The target was WD repeat-containing protein DWA2 from Arabidopsis thaliana, or possibly one domain of it, and the binder was a nanobody (VHH). The site spanned several strands and loops, where aromatic side chains lay among charged and small polar ones. All structures and binding effects described here were predicted by computation, and none was measured in a laboratory.

Target sequence: MQGGSSGIGYGLKYQARCISDVKADRDHTSFLTGTLSLKEENEVHLLRLSSGGSELLCEGLFSHPNEIWDLASSPFDQRIFSTVFSTGDSYGAAIWQIPEPYGQSNSSTLECVASLDAHVGKINCVLWCPSGNSDKLISMDEQNLVFWSLDSSKKSAEVLSKESAGMRHSLSGGAWNPHDVNSVAATSESSIQFWDLRTMKKNNSIERAHVRNVDYNLKREHILVSADDESGIHLWDLRKTKFPVQELPGHTHWTWAVRCNPEYEELILSVGTDSAVNLWFASASSEHKTSESPVEASRQRVNPLLNSYTDYEDSVYGLAWSSREPWIFASLSYDGRVVIESVKPFLPRR

Starting nanobody: QLQLVESGGGLVQAGGSLRLSCTASGRTYEMGWFRQGPGKEREFVASISGSGGSTYYADSVKGRFTISRDNAKNTLYLQMNSLKSEDTAVYYCAAEGWSYGLDSWGKGTRVTVSS

Co-folded model of the target and the binder:
């Protein structure tokens, strides 16, 4: 494993916006990524980190008919993933299956398992249920959430429910709560909305403009992290959402995405349109503490930035931790450069 | 909601130059230029990343056209040199607004190249 500016690289031939950890691959640290070439056919690449950790190997190369704007691997089946894509005149989303044999370099045509066709508007994201009942999906367009049940054997997706988020909120993305599979956070231009999937109603919101991305902390049950275009990164205790419990500086331009580490609850990665990846240490306090002591005030001013990775030629849009090796992450810049880094030098001792 | 206004089109002799501009009413990420010639389908001309770090060109314009942007002014540019009669088209500005995808479009500006 190489650290620092000498991270492991892999080049897509075309522009790209999305990369996903293949959580269901129990044998290898793997990622899926896809292209959004405006000139050429598009591709999905299945990438595997070598057993020695010294290179990133393409284990599958698949044609995709459309520009890929978002991609997510199923948390339960390494062969199943979703894409959100452009078809020239419109946008769509579909569920795909990687043909057998999995993980043996091939260029076979992907099999479409289901099209998510209950939307009138542009589909912005697809979220997979993170645990327990892995046949459930959420898709969002600018105004609606659609809750789906996927049946891979019948190659169909059934609408379980559909609900409007309101005309003024223009949904853009979200995250599924790993601690409560009935709860989803949805982002919009004006707020973060919290939805109860049993009732399909909003039961809370955080009013904050231009929140681009959110992620739940996998270890701190009530902590949500948000990234916005204006002031970077905020940590929220969902039991008391009036004020954030912590702020991190973010990026010198727009913070595009934020990801909590799946094992090390203090570690947060962010990427931005300043061509940087930043590794943050978020203090352990999940309580709404007030400090009257100079010592506590001094400790709260410790620099939370552990490292900044800046050897990129364009905006960094893609970001994924490896669930299998949680000290490893992949990043993706718009020019198609995938980089694998290890954060082992920055891990807290356990 | 996101509004795009092109300008700078006009009549020009073959071999000449024009500079197109597109001003956006708000925040933009990726941006690009497309064109539609008489009786033809709309085609890609050039695109530029949100940061301005990466540029992409159709083969037919590579080396002759230059795309650039000024994020402080929310303005996209297309410098067109060595113009040919084949470049005659309505040129459209496209941008990614809050939602991803190049789905915000201007009304276009006409470029006519006479020989």
């Amino acid at each position: 494993m190489q650290g620092g500016s000498s991270g492991i690289g892999y080049g897509l031939k075309y522009q790209a916006r999305c990369i996903s950890d293949v959580k269901a691959d129990r044998d290898h640290t793997s990622f899926l990524t896809g292209t959004l070439s405006l000139k050429e056919e598009n591709e999905v690449h299945l990438l595997r980190l070598s057993s020695g950790g010294s290179e990133l190997l393409c284990e599958g190369l698949f044609s995709h008919p459309n520009e890929i704007w978002d991609l997510a691997s199923s948390p339960f089946d390494q062969r199943i993933f979703s894409t959100v894509f452009s078809t020239g005149d419109s946008y769509g989303a579909a569920i795909w299956q990687i043909p057998e044999p999995y993980g043996q370099s091939n260029s076979s045509t992907l099999e479409c398992v289901a099209s998510l066709d209950a939307h009138v508007g542009k589909i912005n994201c697809v979220l997979w249920c993170p645990s327990g009942n892995s046949d459930k999906l959420i898709s969002m367009d600018e105004q609606n959430l659609v809750f789906w049940s996927l049946d891979s054997s019948k190659k169909s997706a059934e609408v379980l429910s559909k609900e409007s988020a309101g005309m003024r909120h223009s949904l853009s993305g979200g995250a599924w709560n790993p601690h409560d599979v009935n709860s989803v956070a949805a982002t919009s231009e004006s707020s973060i909305q919290f939805w109860d999937l049993r009732t399909m109603k909003k039961n809370n919101s955080i009013e904050r403009a231009h929140v681009r991305n959110v992620d739940y902390n996998l270890k701190r049950e009530h902590i949500l992290v948000s990234a916005d275009d204006e002031s970077g990164i905020h940590l929220w205790d969902l039991r008391k959402t009036k004020f954030p419990v912590q702020e991190l500086p973010g990026h010198t331009h727009w913070t595009w995405a934020v990801r909590c580490n799946p094992e090390y609850e203090e570690l947060i990665l962010s990427v931005g349109t300043d061509s940087a990846v930043n590794l943050w240490f978020a203090s352990a306090s999940s309580e709404h503490k007030t400090s009257e002591s100079p010592v506590e005030a001094s400790r709260q001013r410790v620099n939370p930035l552990l490292n900044s990775y800046t050897d990129y030629e364009d905006s960094v849009y893609g970001l994924a931790w490896s669930s299998r090796e949680p000290w490893i992450f992949a990043s993706l810049s718009y020019d198609g450069r995938v980089v694998i880094e290890s954060v082992k030098p920055f891990l807290p001792r356990r | 909601q996101l509004q795009l206004v092109e300008s700078g089109g006009g009549l020009v002799q073959a071999g000449g130059s024009l500079r197109l501009s597109c001003t956006a009413s708000g925040r933009t990420y990726e941006m690009g230029w497309f064109r539609q010639g008489p009786g033809k389908e709309r085609e890609f001309v050039a695109s530029i990343s949100g940061s301005g770090g990466s540029t992409y060109y159709a083969d037919s314009v590579k080396g002759r056209f230059t795309i650039s942007r000024d994020n402080a002014k929310n303005t996209l540019y297309l410098q067109m040199n060595s113009l040919k009669s084949e470049d005659t088209a309505v040129y459209y500005c496209a941008a990614e607004g809050w939602s991803y995808g190049l789905d915000s479009w201007g009304k276009g500006t006409r470029v006519t190249v006479s020989s």

Residues are numbered sequentially along each chain, not by an antibody scheme. At the start, Arg27 and Tyr29 in the binder's first binding loop, CDR1, met the target's Asp229 and Trp254. In CDR2, Ser49 and Ser54 hydrogen-bonded to target Asp314. In CDR3, Trp98 lay among target residues including Ser172, His210 and Arg212, while Tyr100 rested against target Trp69. Each trial edited the best design so far, called the reference, and was compared with it.

## Trial 1: Position 102

Changing Leu102 to Tyr in CDR3 gave a design that scored below the reference. The leucine had only grazed target Trp69 and Tyr91. With the larger, more polar tyrosine, the complex could not be modelled with confidence, so there were no reliable contacts to explain the result. The starting design remained the reference.

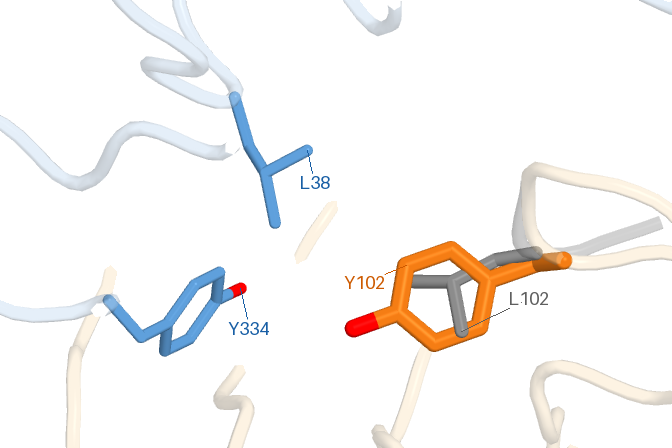
Leu102 to Tyr is shown with the old side chain in gray, the new one in orange, and target Leu38 and Tyr334 in blue. The close-ups each come from a single predicted structure, whose polar contacts are dashed; only those that persist from model to model count as bonds in the text.

## Trial 2: Positions 49, 51 and 104

Ser49 to Asn, Ser51 to Thr and Ser104 to Tyr together outperformed the reference in silico. In CDR2, Asn49 kept the hydrogen bond to target Asp314 but gave up the serine's packing against Tyr334. Ser51 had only skimmed target Thr273, Asp314 and Ser315, whereas Thr51 settled against His253. Position 104, at the end of CDR3, made no lasting contact either way.

Threonine's extra methyl group may have suited the histidine ring, although no edit was isolated. The gain came despite the loss of salt bridges from binder Glu30 and Asp59 to target Arg17 and Lys39, respectively. All three edits were carried forward.

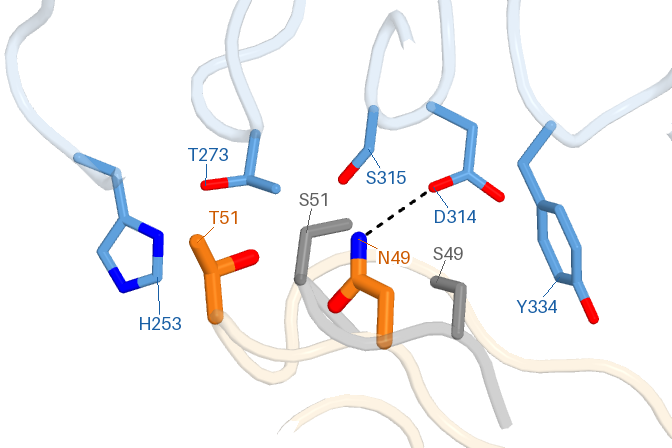
Ser49 to Asn and Ser51 to Thr are shown with target His253, Thr273, Asp314, Ser315 and Tyr334.

## Trial 3: Positions 50, 51 and 102

With Gly50 to Pro, Thr51 to Ser and Leu102 to Phe, the design ranked about level with the reference. Gly50 had scarcely reached target His253 and Trp254, while the proline ring packed against Trp254 and Thr273. Ser51 stayed on target His253 and added a hydrogen bond to the backbone of Thr273. Phe102 merely brushed target Tyr334.

Elsewhere, binder Tyr56 lost its packing against target Gln15 and Tyr334, as did binder Tyr29 against target Arg212. Gains and losses may have cancelled, and the edits were not kept.

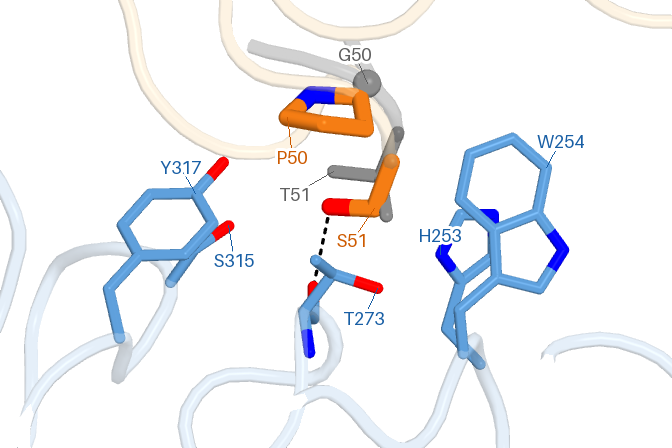
Gly50 to Pro and Thr51 to Ser appear beside target His253, Trp254 and Thr273.

## Trial 4: Positions 47, 50 and 104

The predicted effect of Ser47 to Trp, Gly50 to Pro and Tyr104 to Ser was probably negative. Ser47, on the strand leading into CDR2, had made no stable contact. Trp47 reached target Leu38 and Tyr334 and hydrogen-bonded to the latter. Pro50 again lay against target Trp254 and Thr273, and position 104 stayed out of the interface.

Meanwhile, binder Phe44 lost its packing against target Leu38, and binder Tyr56 left Gln15 and Tyr334. The bulky indole may have crowded its neighbours, but Tyr56 had lost the same contacts without it in the previous trial. The reference stood.

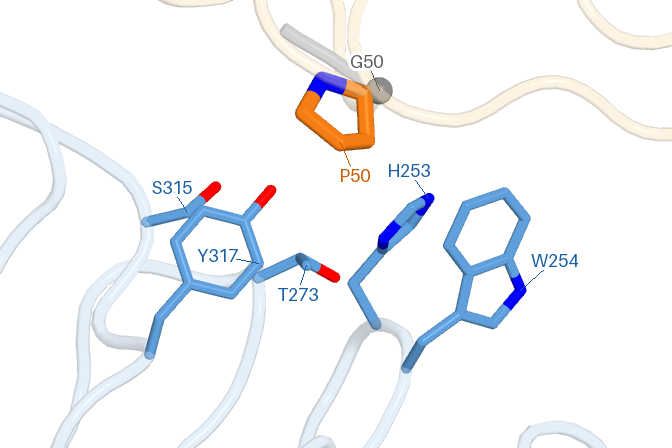
Gly50 to Pro is shown among target His253, Trp254, Thr273, Ser315 and Tyr317.

## Trial 5: Positions 50, 51 and 95

Gly50 to Pro, Thr51 to Ser and Ala95 to Thr scored about the same as the reference. Pro50 and Ser51 repeated their trial 3 contacts with target His253, Trp254 and Thr273. Position 95, at the base of CDR3, had no steady partner before or after. Binder Phe44 and Tyr56 lost the same packing as in trial 4, so neither loss required Trp47. Once more, the added CDR2 contacts brought no net gain, and nothing was carried forward.

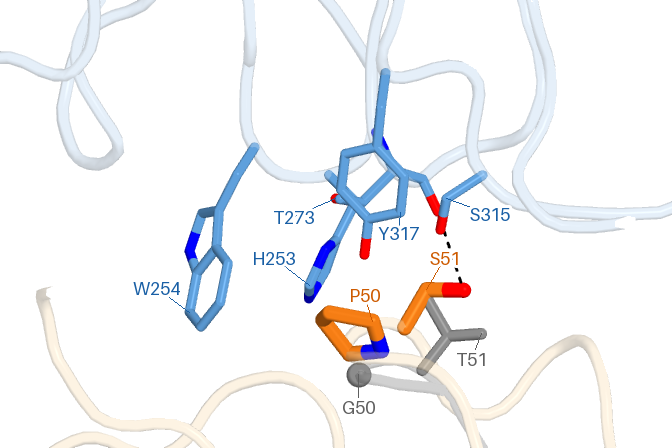
Target His253, Trp254 and Thr273 are drawn around Gly50 to Pro and Thr51 to Ser.

## Trial 6: Positions 50, 54 and 104

After Gly50 to Pro, Ser54 to Thr and Tyr104 to Ser, the modelled interface improved. Pro50 replaced glycine's glancing contact with packing against target Trp254 and Thr273. Thr54 behaved as the serine had, hydrogen-bonding to the backbone of target Glu313 and resting on Asp314. Position 104 remained unengaged.

Proline fits well against aromatic rings and restricts a loop's motion, which may have helped. However, the earlier Pro50 designs had not advanced. This was the first to have neither Ser51 nor Trp47, so the gain belonged to the combination, which became the reference.

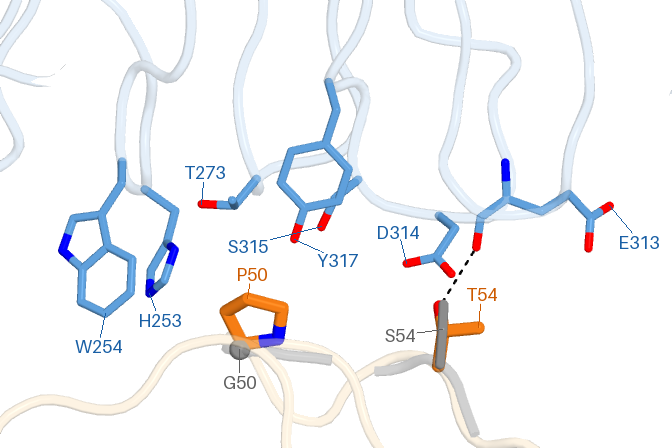
Gly50 to Pro and Ser54 to Thr are shown with target Trp254, Thr273, Glu313 and Asp314.

## Trial 7: Positions 51, 54 and 104

A design carrying Thr51 to Ser, Thr54 to Asn and Ser104 to Tyr probably underperformed in silico. Ser51 kept its contact with target His253 and bonded to the Thr273 backbone. Asn54 preserved the threonine's contacts and added a hydrogen bond to target Ser275, while Tyr104 found no partner.

Binder Asn49 switched its hydrogen bond from target Asp314 to Ser315, and binder Ser99 lost its bond to target Lys122. The contacts did not clearly explain the outcome, though new hydrogen bonds often gain little because they replace bonds to water. The edits were dropped.

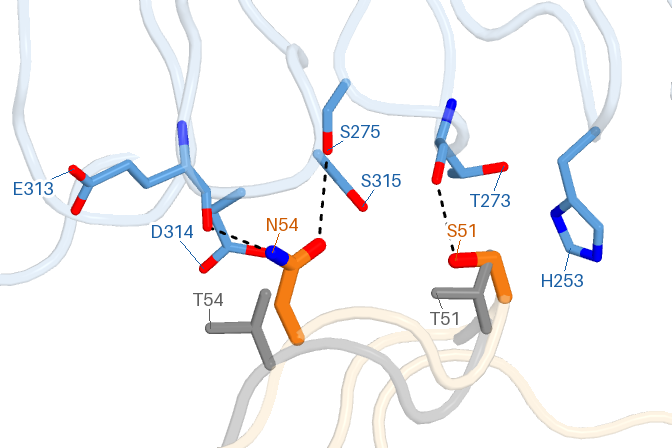
Thr54 to Asn and Thr51 to Ser appear with target His253, Thr273, Ser275, Glu313 and Asp314.

## Trial 8: Position 47

Ser47 to Arg alone had a roughly neutral predicted effect. Where serine had made no steady contact, the long arginine packed against target Gln15 and Tyr334 and formed a salt bridge with Asp314. Binder Asn49 moved its hydrogen bond from that aspartate to target Ser315. Asp314 thus exchanged partners, which, along with the cost of stripping water from charged groups, may have offset the salt bridge. The reference was unchanged.

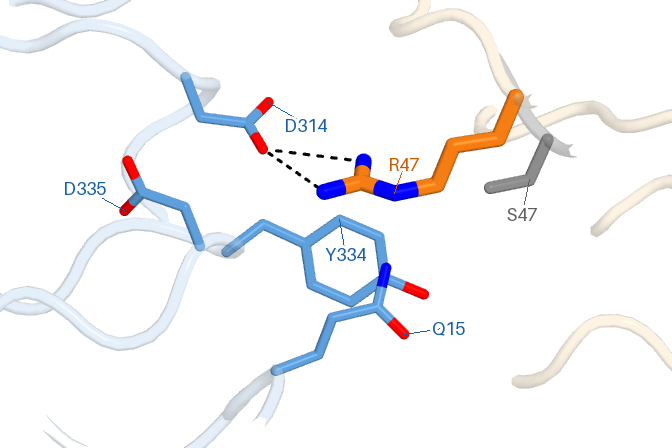
Ser47 to Arg is shown with target Gln15, Asp314, Tyr334 and Asp335.

## Trial 9: Positions 47 and 104

Pairing Ser47 to Arg with Ser104 to Tyr also left the ranking about even. Arg47 again reached target Gln15, Asp314 and Tyr334, and Tyr104, like the serine, made no lasting contact. The resemblance to trial 8 suggested that this choice at position 104 mattered little. Neither edit was retained.

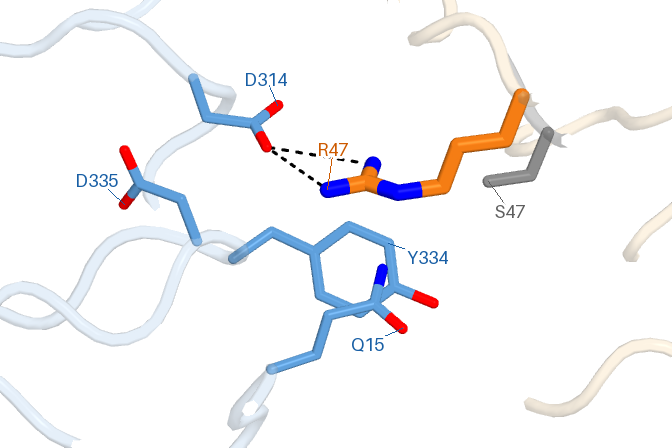
Target Gln15, Asp314, Tyr334 and Asp335 are drawn beside Ser47 to Arg.

## Trial 10: Positions 49, 50 and 51

Asn49 to Ser, Pro50 to Gly and Thr51 to Ser, which restored the starting residues, scored far below the reference. The binder shifted on the target. Gly50 lost the proline's packing against target Trp254 and Thr273, and Ser51 left His253 to hydrogen-bond with Asp314. Ser49 kept a bond to target Asp314 and regained Tyr334. Farther away, binder Arg27 lost its packing against target His210 and its salt bridge with Glu230.

Asn49, Pro50 and Thr51 therefore seemed to help position the whole nanobody, although their shares could not be separated. All three stayed in the reference.

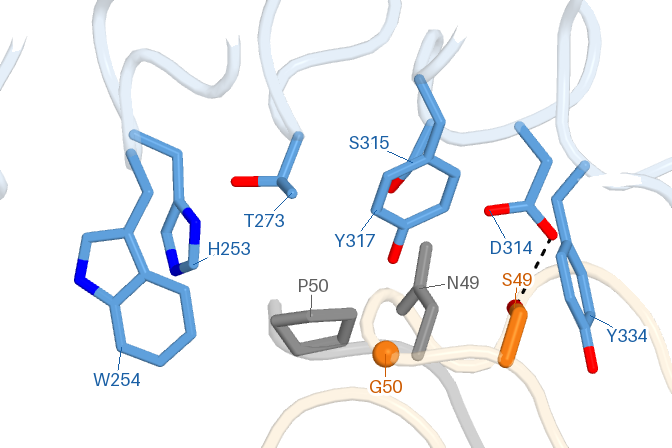
Pro50 to Gly and Asn49 to Ser are shown with target Trp254, Thr273, Asp314 and Tyr334.

## Trial 11: Positions 47 and 54

Ser47 to Arg combined with Thr54 to Ser ranked slightly higher than the reference. Arg47 again added packing against target Gln15 and Tyr334 and a salt bridge with Asp314. Ser54 kept the threonine's contacts with target Glu313 and Asp314, and nearby binder Tyr56 gained a hydrogen bond to the Glu313 backbone.

This design differed from that of trial 8 only at position 54, so serine appeared marginally preferable when Arg47 was present. Its smaller size may have left Tyr56 room to settle. Both edits were carried forward.

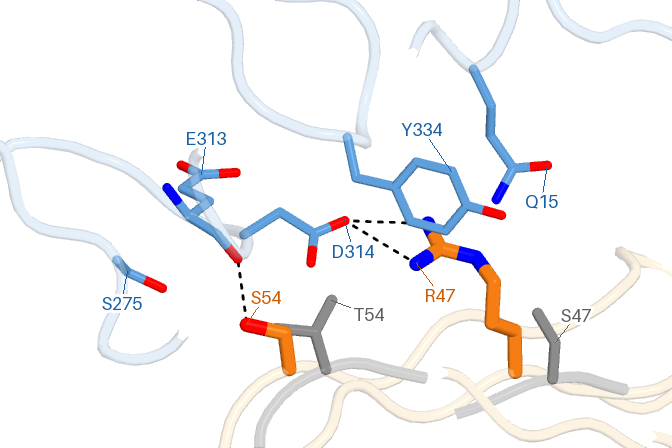
Thr54 to Ser and Ser47 to Arg appear with target Gln15, Glu313, Asp314 and Tyr334.

## Trial 12: Position 101

With Gly101 to Trp in CDR3, the modelled interface deteriorated. Glycine had made only faint contact with target Trp69 and Lys122. The tryptophan packed against target Trp69, and its backbone hydrogen-bonded to Tyr91. Across the interface, however, binder Tyr56 lost its hydrogen bonds to target Glu313 and Asp314 and its packing against the latter. The added bulk, or the loss of glycine's backbone freedom, may have disturbed the wider fit. Gly101 was kept.

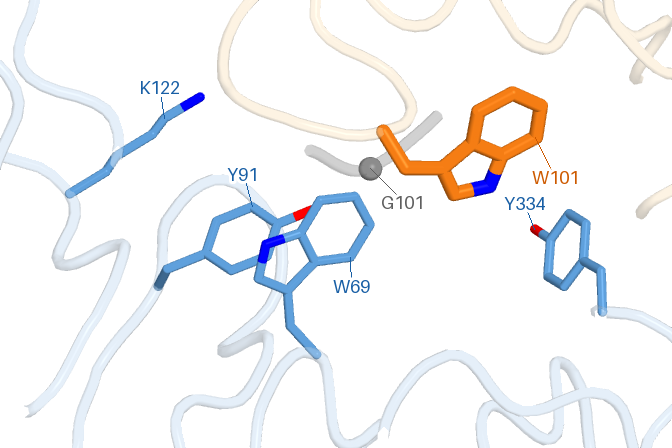
Gly101 to Trp is shown with target Trp69, Tyr91, Lys122 and Tyr334.

## Trial 13: Positions 47, 49 and 51

Arg47 to Ala, Asn49 to Ser and Thr51 to Ser had a slightly negative predicted effect. Alanine lost all of the arginine's contacts, and Ser49 gave up the hydrogen bond to target Ser315. Ser51 remained on target His253 and bonded to the Thr273 backbone.

Trial 10 had included the same two serine edits but also removed Pro50, with a much larger penalty. That contrast hinted at the proline's importance, although the designs also differed at positions 47 and 54. The reference held.

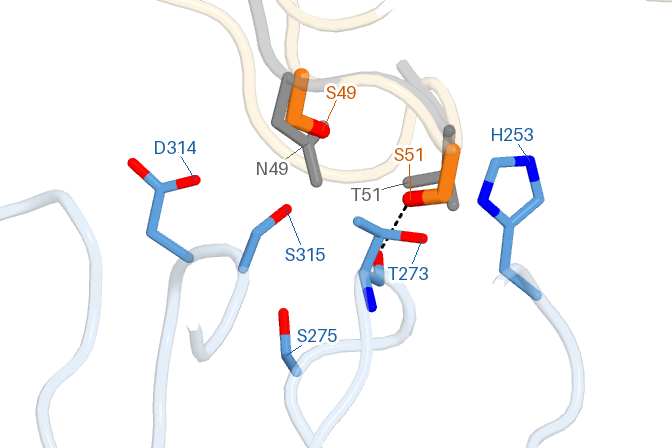
Thr51 to Ser and Asn49 to Ser are drawn with target His253, Thr273, Asp314 and Ser315.

## Trial 14: Position 98

The CDR3 edit Trp98 to His ranked far lower than the reference. Histidine preserved the hydrogen bonds to target Ser170 and Arg212 and the packing against Ser172 and Glu189, but it no longer reached Ser188, His210 or Val211. Binder Tyr100 also lost packing against target Val84 and Lys122. Because the hydrogen bonds at position 98 survived this single edit, the indole's broad surface was probably what the pocket needed. Trp98 was retained.

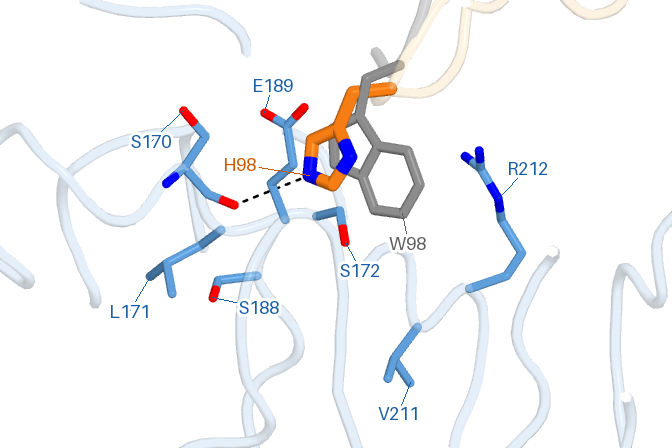
Trp98 to His is shown among target Ser170, Ser172, Ser188, Glu189, Val211 and Arg212.

## The resulting design

The best design came from trial 11 and scored far above the start, with a confidently predicted interface. Its net edits were Ser47 to Arg, Ser49 to Asn, Gly50 to Pro and Ser51 to Thr.

Final nanobody: QLQLVESGGGLVQAGGSLRLSCTASGRTYEMGWFRQGPGKEREFVARINPTGGSTYYADSVKGRFTISRDNAKNTLYLQMNSLKSEDTAVYYCAAEGWSYGLDSWGKGTRVTVSS

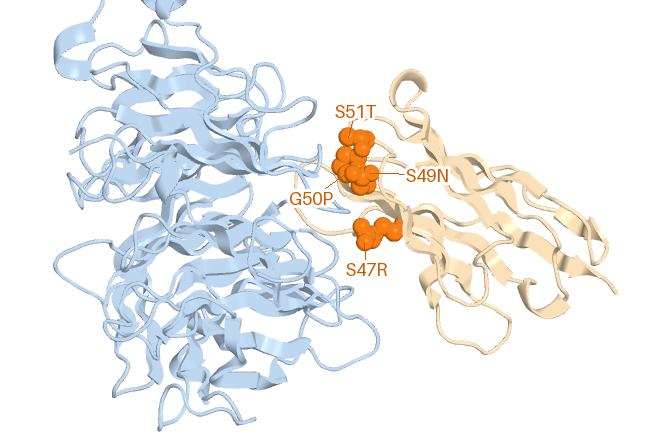
The whole final complex is shown with the target in pale blue, the binder in pale orange, and side chains that differ from the start as orange spheres.

In CDR3, the predictions favored a large aromatic at position 98, with tryptophan filling the pocket beside target Ser188, His210 and Val211. Around CDR2, they favored a combination of rigid Pro50 against target Trp254, Thr51 against His253 and polar Asn49 near Ser315. Positively charged Arg47 beside target Asp314 added a slight advantage when paired with the small Ser54.

Other binder residues supported the modelled interface but were never varied. Arg27 paired with target Asp229 and Glu230, Glu96 with target Arg17, and Asp103 with target Lys122. Tyr29 lay against target Trp254 and Trp256, and Tyr100 against target Trp69.

The predictions disfavored histidine at 98, returning positions 49 to 51 together to serine and glycine, tryptophan at 101, tyrosine at 102, and possibly tryptophan at 47. Extra local contacts often came with losses elsewhere, so the predictions favored side chains that fitted their own patch while leaving the other loops seated.